User: What surface does this minibinder cover on its target, a DNA-binding SARP family transcriptional activator from Nonomuraea?

Target, possibly a single domain: MRVAILGPLEVESAAVGGARLRRLLVRLALAAGRAVTVEELAADLWPEEPPADPGNALQSLISRLRRTLPEAGALVSVPGAYRLEADTDAGEFDRLTARARQHDDPAVRAALLKQALGLWRGAALGEVAATWPARGPTCWPAAPSCGRPANGGGCRWR

Starting binder: PDDEFRRLYRHFGAEEMRARVDRILGQMPGPGERELVDRLRRALVEFFDALFALYRERFRRRR

This is the structural model for those sequences.
Amino acid sequence: MRVAILGPLEVESAAVGGARLRRLLVRLALAAGRAVTVEELAADLWPEEPPADPGNALQSLISRLRRTLPEAGALVSVPGAYRLEADTDAGEFDRLTARARQHDDPAVRAALLKQALGLWRGAALGEVAATWPARGPTCWPAAPSCGRPANGGGCRWR
Amino acid sequence: PDDEFRRLYRHFGAEEMRARVDRILGQMPGPGERELVDRLRRALVEFFDALFALYRERFRRRR
Repeated sequence: MRVAILGPLEVESAAVGGARLRRLLVRLALAAGRAVTVEELAADLWPEEPPADPGNALQSLISRLRRTLPEAGALVSVPGAYRLEADTDAGEFDRLTARARQHDDPAVRAALLKQALGLWRGAALGEVAATWPARGPTCWPAAPSCGRPANGGGCRWR
Repeated sequence: PDDEFRRLYRHFGAEEMRARVDRILGQMPGPGERELVDRLRRALVEFFDALFALYRERFRRRR
């Protein structure tokens, strides 16, 4: 089962309705197969107005998500937690960047990193309500002359 | 040397990639998604570091 979260949520052969259900799936996909505790999921799903029984409310959401997904078995219940077994664009992104870091040839690294960055289709996680903090430095390295920056503004991305 | 780097920069589509990633970062949600934002920013930095390394390699070889 393929799940894309580096932009609007997309699930192969399924349409996941409801903002909270989509947020649940995205949170599990972001964990890349690691189990996410009920406490962590509840904090993410109800950050301001928690339900009286978060475990029960979460169980209800999990049941609904299983009915929506093409592979219900992809949602694995473990004690106190849940995990998602899926092929994700976030996982592919992590694999490509890891391969780039291990490669000696900078041309190959640049190509792999370009491919990884190309997986991003837009704002991840589908939610855009939160105000984004001021971005970090946006300076690019100047074209080097014998390896030196052309100006003294040498900023780097955070 | 500027022309060499600009050709390399254009070959990898670096300007378009930077502009696209900047738009995405400007649209990202708040602190709850910080780890994903950091991974995207790191990959962008590593991409340009690789372009720099490639430029230095080609410039050295031409000397």

Expert: It covers a largely hydrophobic patch around target Phe93, Leu113, Leu117 and Trp120, with Asp94 and Arg101 at the edge. The binder's third helix lays Leu36, Leu40, Ala43 and Phe47 along this patch, while its second helix reaches the loop around target Trp120. All structures and binding effects described here are computed predictions, not experimental measurements.

User: How does the candidate with F5D and L40I fare?

Expert: It is inferior to the start by the score. Binder position 5, in the first helix, stays off the target as either residue. Binder Ile40 still meets target Trp120, but the binder moves and loses contacts that include target Glu127. Isoleucine's branch near the backbone may fit poorly, or the aspartate may disturb the binder's fold.

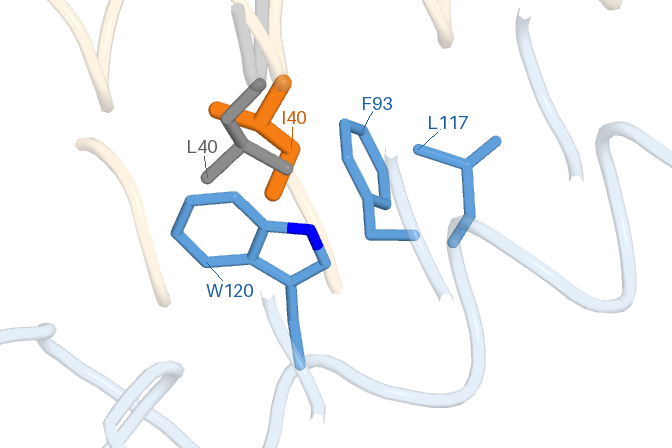
L40I beside target Phe93, Leu117 and Trp120, with the old side chain gray, the new one orange and target residues blue. Dashes in these pictures mark polar contacts in a single prediction; only those that persist from model to model count as bonds in the text.

User: What about F48W?

Expert: By the score, it is inferior to the start. In the third helix, binder Phe48 has no lasting partner on the target, whereas tryptophan lies against target Trp140 and hydrogen-bonds to the Pro141 backbone. As the binder resettles, however, its Arg20 loses a hydrogen bond to target Leu117 and its Met28 leaves target Ala123. Those losses may outweigh the gains.

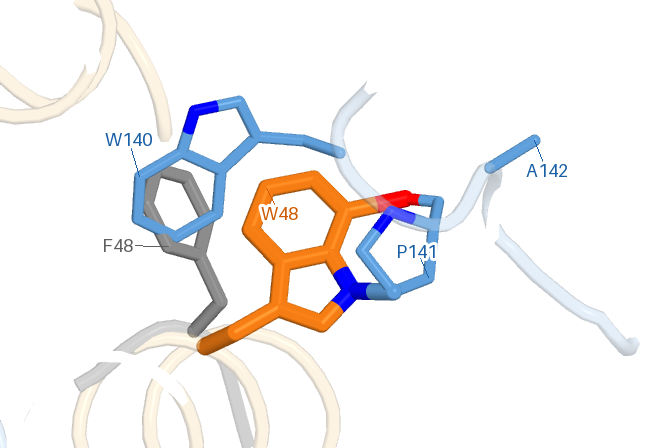
F48W with target Trp140, Pro141 and Ala142.

User: And R18M with R63L?

Expert: This candidate is level with the start, which remains the running best. Binder Arg18, in the second helix, rests against target Trp157, and methionine gives that up. The binder's terminal position 63 stays free of the target either way, and the Trp157 contact appears dispensable.

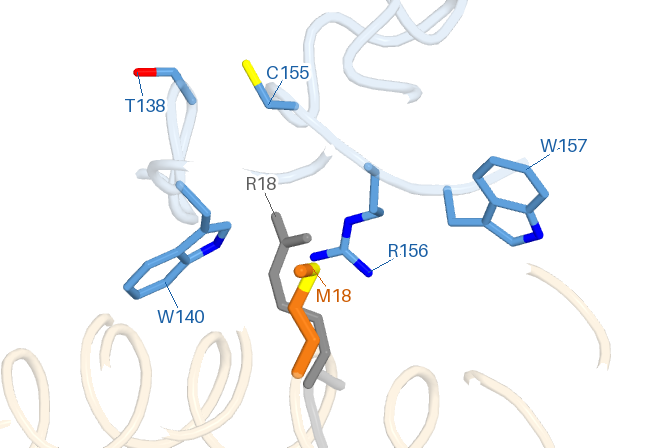
R18M with target Thr138, Trp140 and Trp157.

User: What happens with R39W and R42G?

Expert: The pair is far inferior by the score. In the starting third helix, Arg39 forms a salt bridge with target Asp94, while Arg42 sits near the like charge of target Arg101. The mutant cannot be placed reliably, so its contacts are unknown. Losing the bridge, adding bulk or loosening the helix with glycine could each contribute.

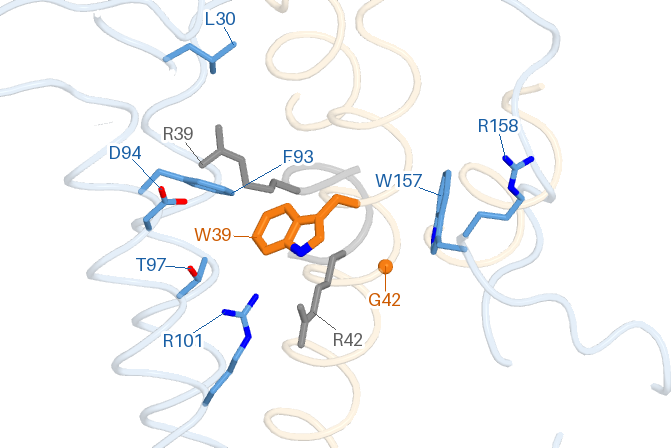
R39W and R42G laid onto the earlier pose, near target Phe93, Asp94 and Arg101.

User: How does G26S compare?

Expert: The score is essentially unchanged, and the mutation is not kept. Binder Gly26, in the second helix, only grazes target Trp132. Serine brushes both Trp132 and Pro133, so its small hydroxyl group seems to find little to do.

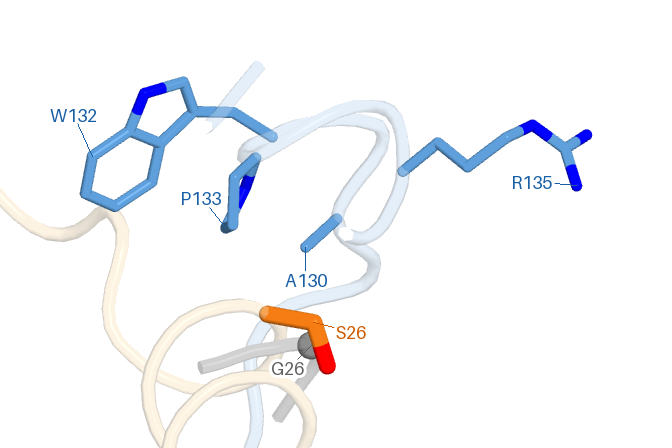
G26S near target Trp132 and Pro133.

User: What do P1L and L40V do?

Expert: They give a candidate inferior by the score. The binder's first residue engages the target in neither form. Binder Val40 still touches target Trp120, but the Arg20 bond to target Leu117 and the Met28 contact with target Ala123 disappear. Valine, like isoleucine, branches near the backbone and suits a helix less well than leucine, a plausible cause, although both come with another mutation.

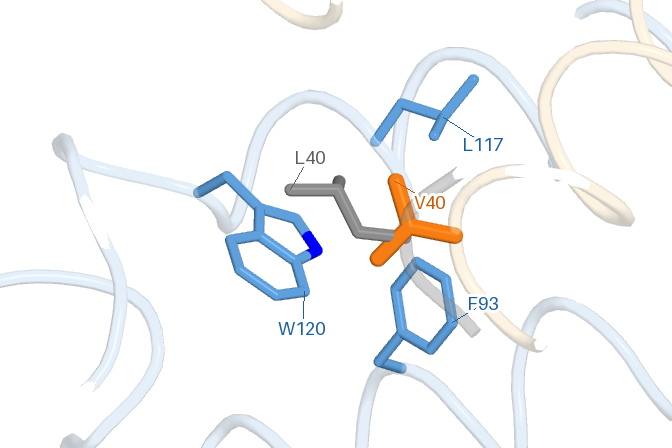
L40V with target Phe93, Leu117 and Trp120.

User: What about M28L together with R42W?

Expert: This is inferior to the start by the score. Binder Trp42 replaces a like-charge pairing with packing against target Thr97 and Arg101, which looks helpful. Yet in the binder's loop, Leu28 loses the hold that methionine has on target Trp120 and Ala123. Methionine's flexible reach may matter, though the two effects cannot be separated.

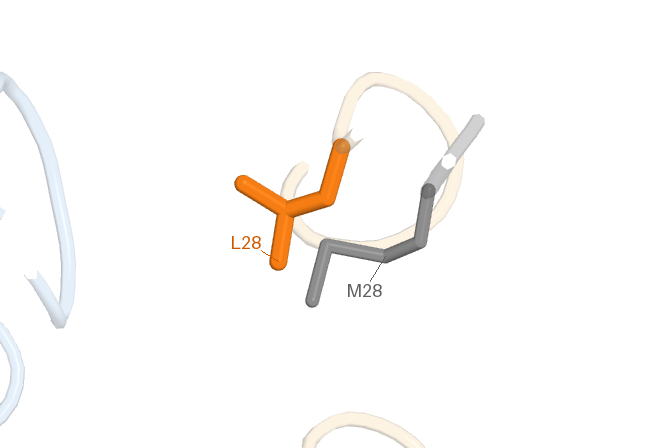
M28L with the old binder laid onto the new pose and no target residue near enough to draw.

User: And D49E?

Expert: It roughly ties with the start and is set aside. Neither acid at this position in the binder's third helix holds on to the target. Some peripheral contacts rearrange, but a longer side chain with the same charge makes little difference.

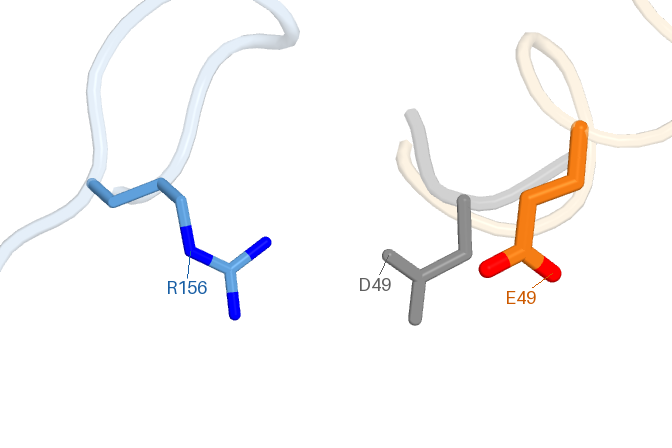
D49E with target Arg156.

User: What does R20P do?

Expert: Proline is inferior by the score. From the second helix, binder Arg20 hydrogen-bonds to the backbone of target Leu117 and Trp120. Proline keeps neither bond, and the binder adopts a different placement. It also tends to break helices, so both lost bonds and distortion may contribute.

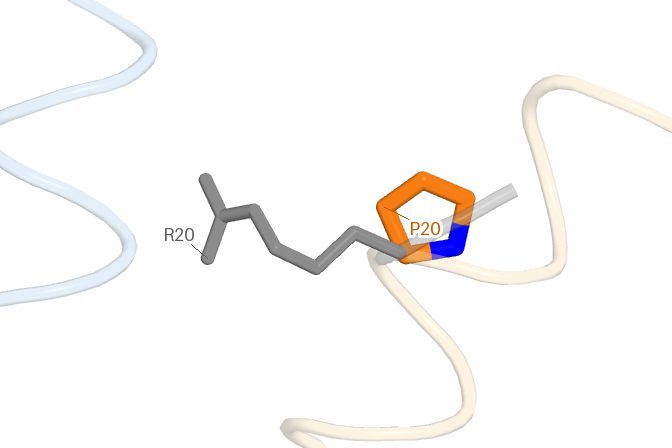
R20P with the old binder laid onto the new pose and no target residue within drawing range.

User: How about L40R alone?

Expert: By the score, it is far inferior. Binder Arg40 still reaches target Trp120, but it brings a charge to a hydrophobic patch. Binder Arg20 loses both its bonds to the target backbone, and binder Phe12 loses its backbone bond to target Lys114. Accommodating the charge probably pulls the interface out of register.

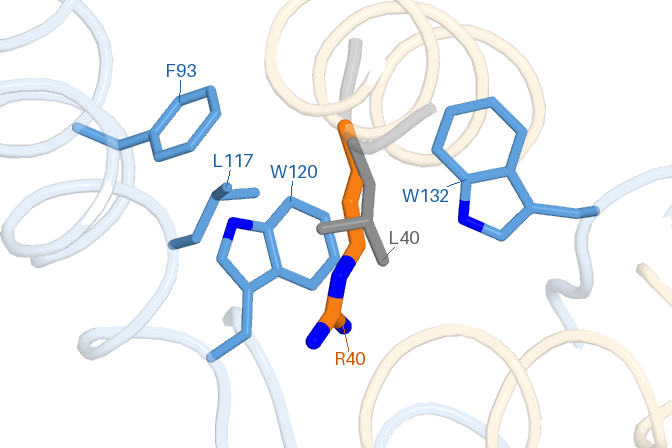
L40R among target Phe93, Leu117, Trp120 and Trp132.

User: And L36R with L40H?

Expert: This candidate is also far inferior by the score, leaving the start as the running best. Binder Leu36 normally nestles against target Leu6, Leu30 and Trp120, sharing the tryptophan with binder Leu40. No dependable arrangement emerges for the mutant. Polar side chains probably suit this greasy surface poorly.

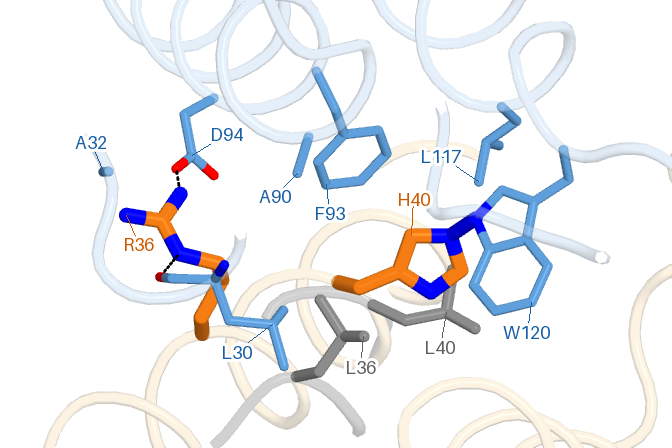
L36R and L40H with target Leu30, Phe93, Leu117 and Trp120.

User: What comes of L36F and L54A?

Expert: The candidate is superior by the score and becomes the running best, carrying both mutations forward. Binder Phe36 keeps leucine's partners and adds target Ala124, Leu125 and Trp140. Farther along the third helix, Ala54 retains contact with target Pro106 and Ala107. The binder also resettles, bringing its Arg39 against target Phe93 and Trp140 and into a hydrogen bond with the Pro141 backbone. The aromatic ring plausibly fills spare room, but neither mutation is tested alone.

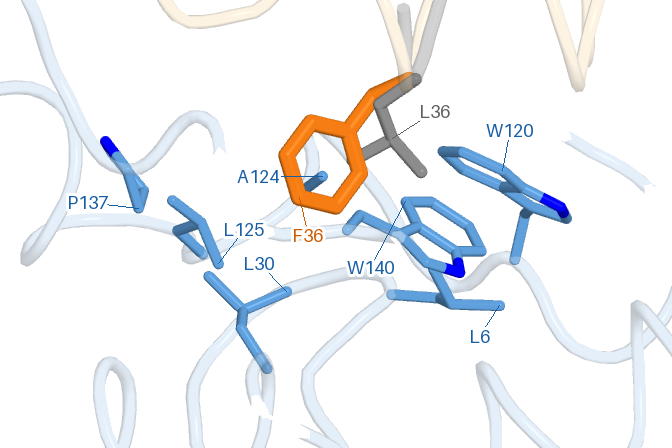
L36F, with the old binder laid onto the new pose, among target Leu6, Leu30, Trp120, Leu125 and Trp140.

User: From there, what about Q27E and A43G?

Expert: Together they are far inferior by the score. Binder Gln27, ending the second helix, only skims target Gly122 and Ala123, while Ala43 in the third helix sits against target Phe93 and Leu117. The mutant's placement is too uncertain to read. Glycine removes a packing methyl group and makes a helix more flexible, but this pair alone cannot assign the cause.

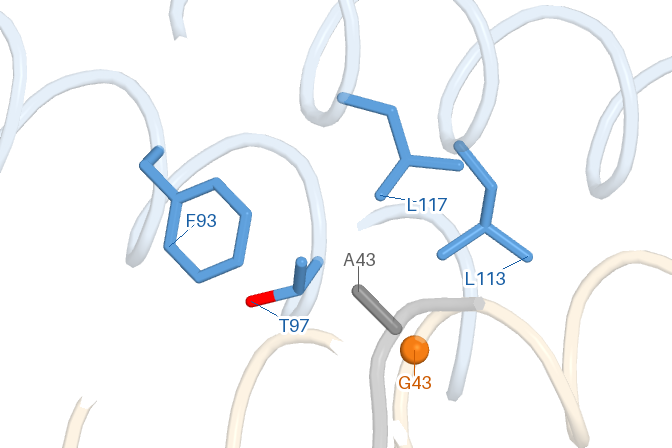
A43G laid onto the earlier pose, facing target Phe93, Thr97, Leu113 and Leu117.

User: What does Q27E do by itself?

Expert: It is level with the running best and is not kept. Binder Glu27 turns a glancing contact into a hydrogen bond with the backbone of target Ala123, to no evident benefit. Its harmlessness here points to A43G as the main problem in the previous candidate.

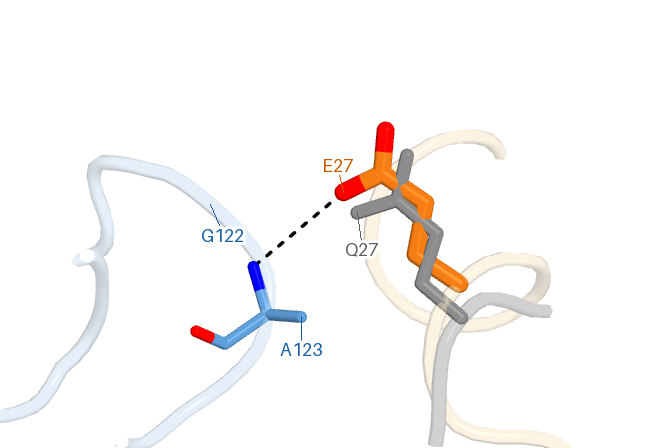
Q27E beside target Gly122 and Ala123.

User: How does E33L fare?

Expert: It is superior by the score, so it joins L36F and L54A in the running best. In the loop before the third helix, binder Glu33 hardly reaches target Ala124 and Ala129, whereas leucine settles against target Leu125. Binder Gly32 and Glu35 gain hydrogen bonds to the backbone of target Thr138 and Trp140, respectively, and binder Phe36 trades target Leu125 for Pro141. A nonpolar residue seems to seat this loop better, even though binder Arg39 loses its bonds to target Asp94 and Pro141.

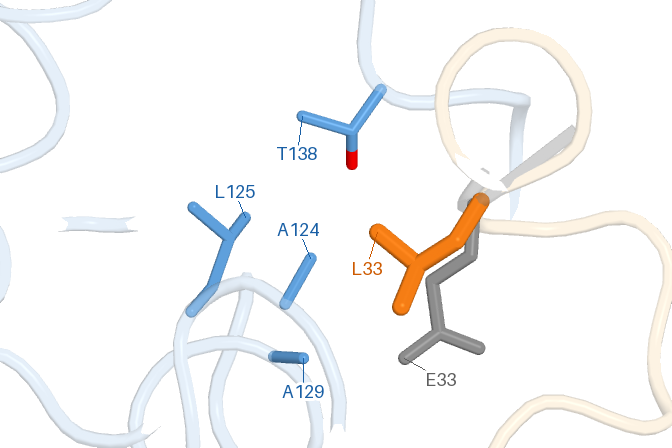
E33L with target Ala124, Leu125, Ala129 and Thr138.

User: And R20I with R39M?

Expert: That combination is far inferior by the score. The binder sits differently, with its Ile20 against target Ala124 and Val128 and without arginine's bonds to the target backbone. Binder Met39 keeps target Phe93 but loses Trp140. Isoleucine's side chain, like proline's, cannot donate hydrogen bonds, which fits a role for binder Arg20, although R39M may share the blame.

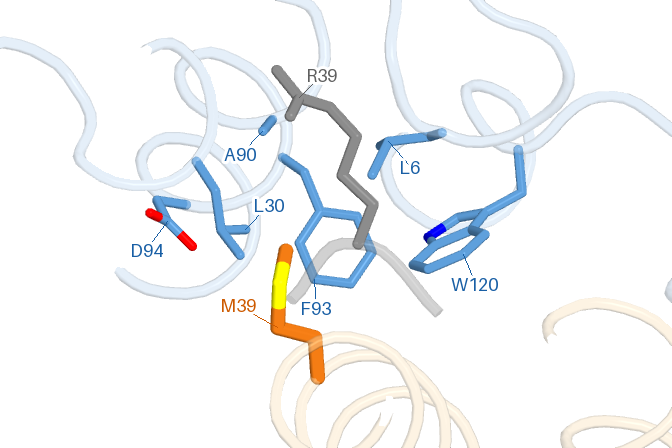
R39M, with the old binder laid onto the new pose, near target Phe93, Asp94 and Trp120.

User: What about Q27L?

Expert: The score is about the same, so glutamine stays. In the running best, binder Gln27 now hydrogen-bonds to the backbone of target Ala123, and leucine substitutes a nonpolar contact with that residue. The position appears tolerant of varied chemistry.

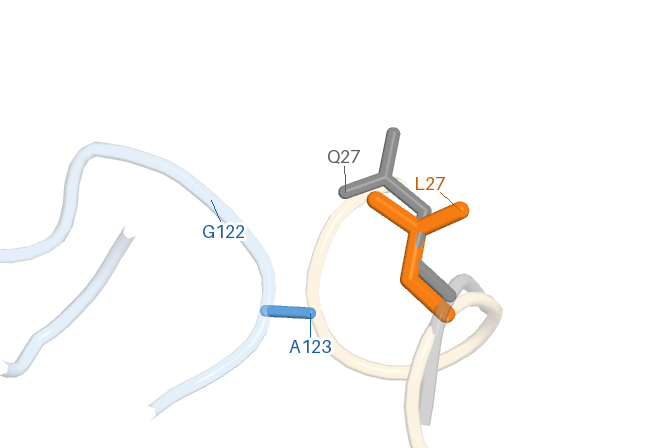
Q27L beside target Gly122 and Ala123.

User: How do M28F and G32A compare?

Expert: By the score, they are far inferior to the running best. Binder Met28 contacts target Trp120, Ala123 and Ala124, but phenylalanine ends up at target Val26. Binder Ala32 lacks glycine's backbone bond to target Thr138 and merely brushes target Arg27. A rigid ring or the loss of glycine's flexibility could redirect this loop.

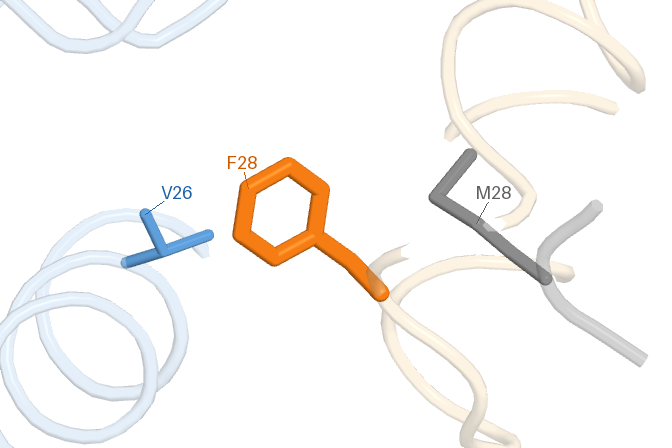
M28F, with the old binder laid onto the new pose, beside target Val26.

User: What happens with F36W and A43I?

Expert: The candidate is on a par with the running best, and neither mutation is kept. Binder Trp36 adds target Ile5, Leu30 and Cys139 to its neighbours and hydrogen-bonds to the backbone of target Thr138 and Cys139. Binder Ile43 extends alanine's reach to target Thr97 and Leu113. The contacts do not explain why this brings no gain.

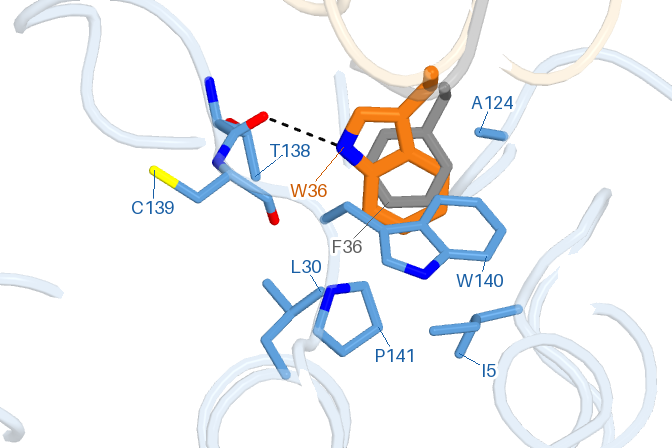
F36W among target Ile5, Leu30, Thr138, Cys139 and Trp140.

User: Which design is best overall?

Expert: The one carrying E33L, L36F and L54A, which is far superior to the start by the score and has a confidently predicted interface.

Its sequence: PDDEFRRLYRHFGAEEMRARVDRILGQMPGPGLREFVDRLRRALVEFFDALFAAYRERFRRRR

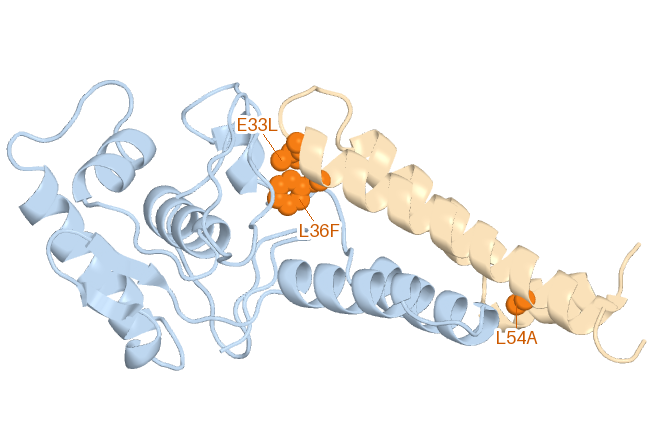
The final complex, with the target pale blue, the binder pale orange and side chains that differ from the start as orange spheres.

User: What does this target want from a binder?

Expert: The predictions favor a hydrophobic helical face over target Phe93, Leu117 and Trp120. On the binder, that means an aromatic residue at 36, leucine at 40 and a nonpolar side chain at 43, where alanine suffices. Binder Phe47 continues this face, though it is never varied, and alanine is enough at 54.

Beside that helix, they favor binder Arg20 for bonding to the target backbone and binder Leu33 against target Leu125. Binder Met28, Gly32 and Arg39 also seem worth keeping, on the less certain evidence of paired mutations. Binder positions 18, 26, 27, 49 and 63 tolerate the substitutions tried.

The predictions argue against charge at binder position 40, and probably against polar residues at 36, valine or isoleucine at 40, and new glycine or proline within the contacting helices. Added bulk is best avoided where it displaces existing interactions, as tryptophan at 48 does, since more contacts alone do not ensure stronger predicted binding.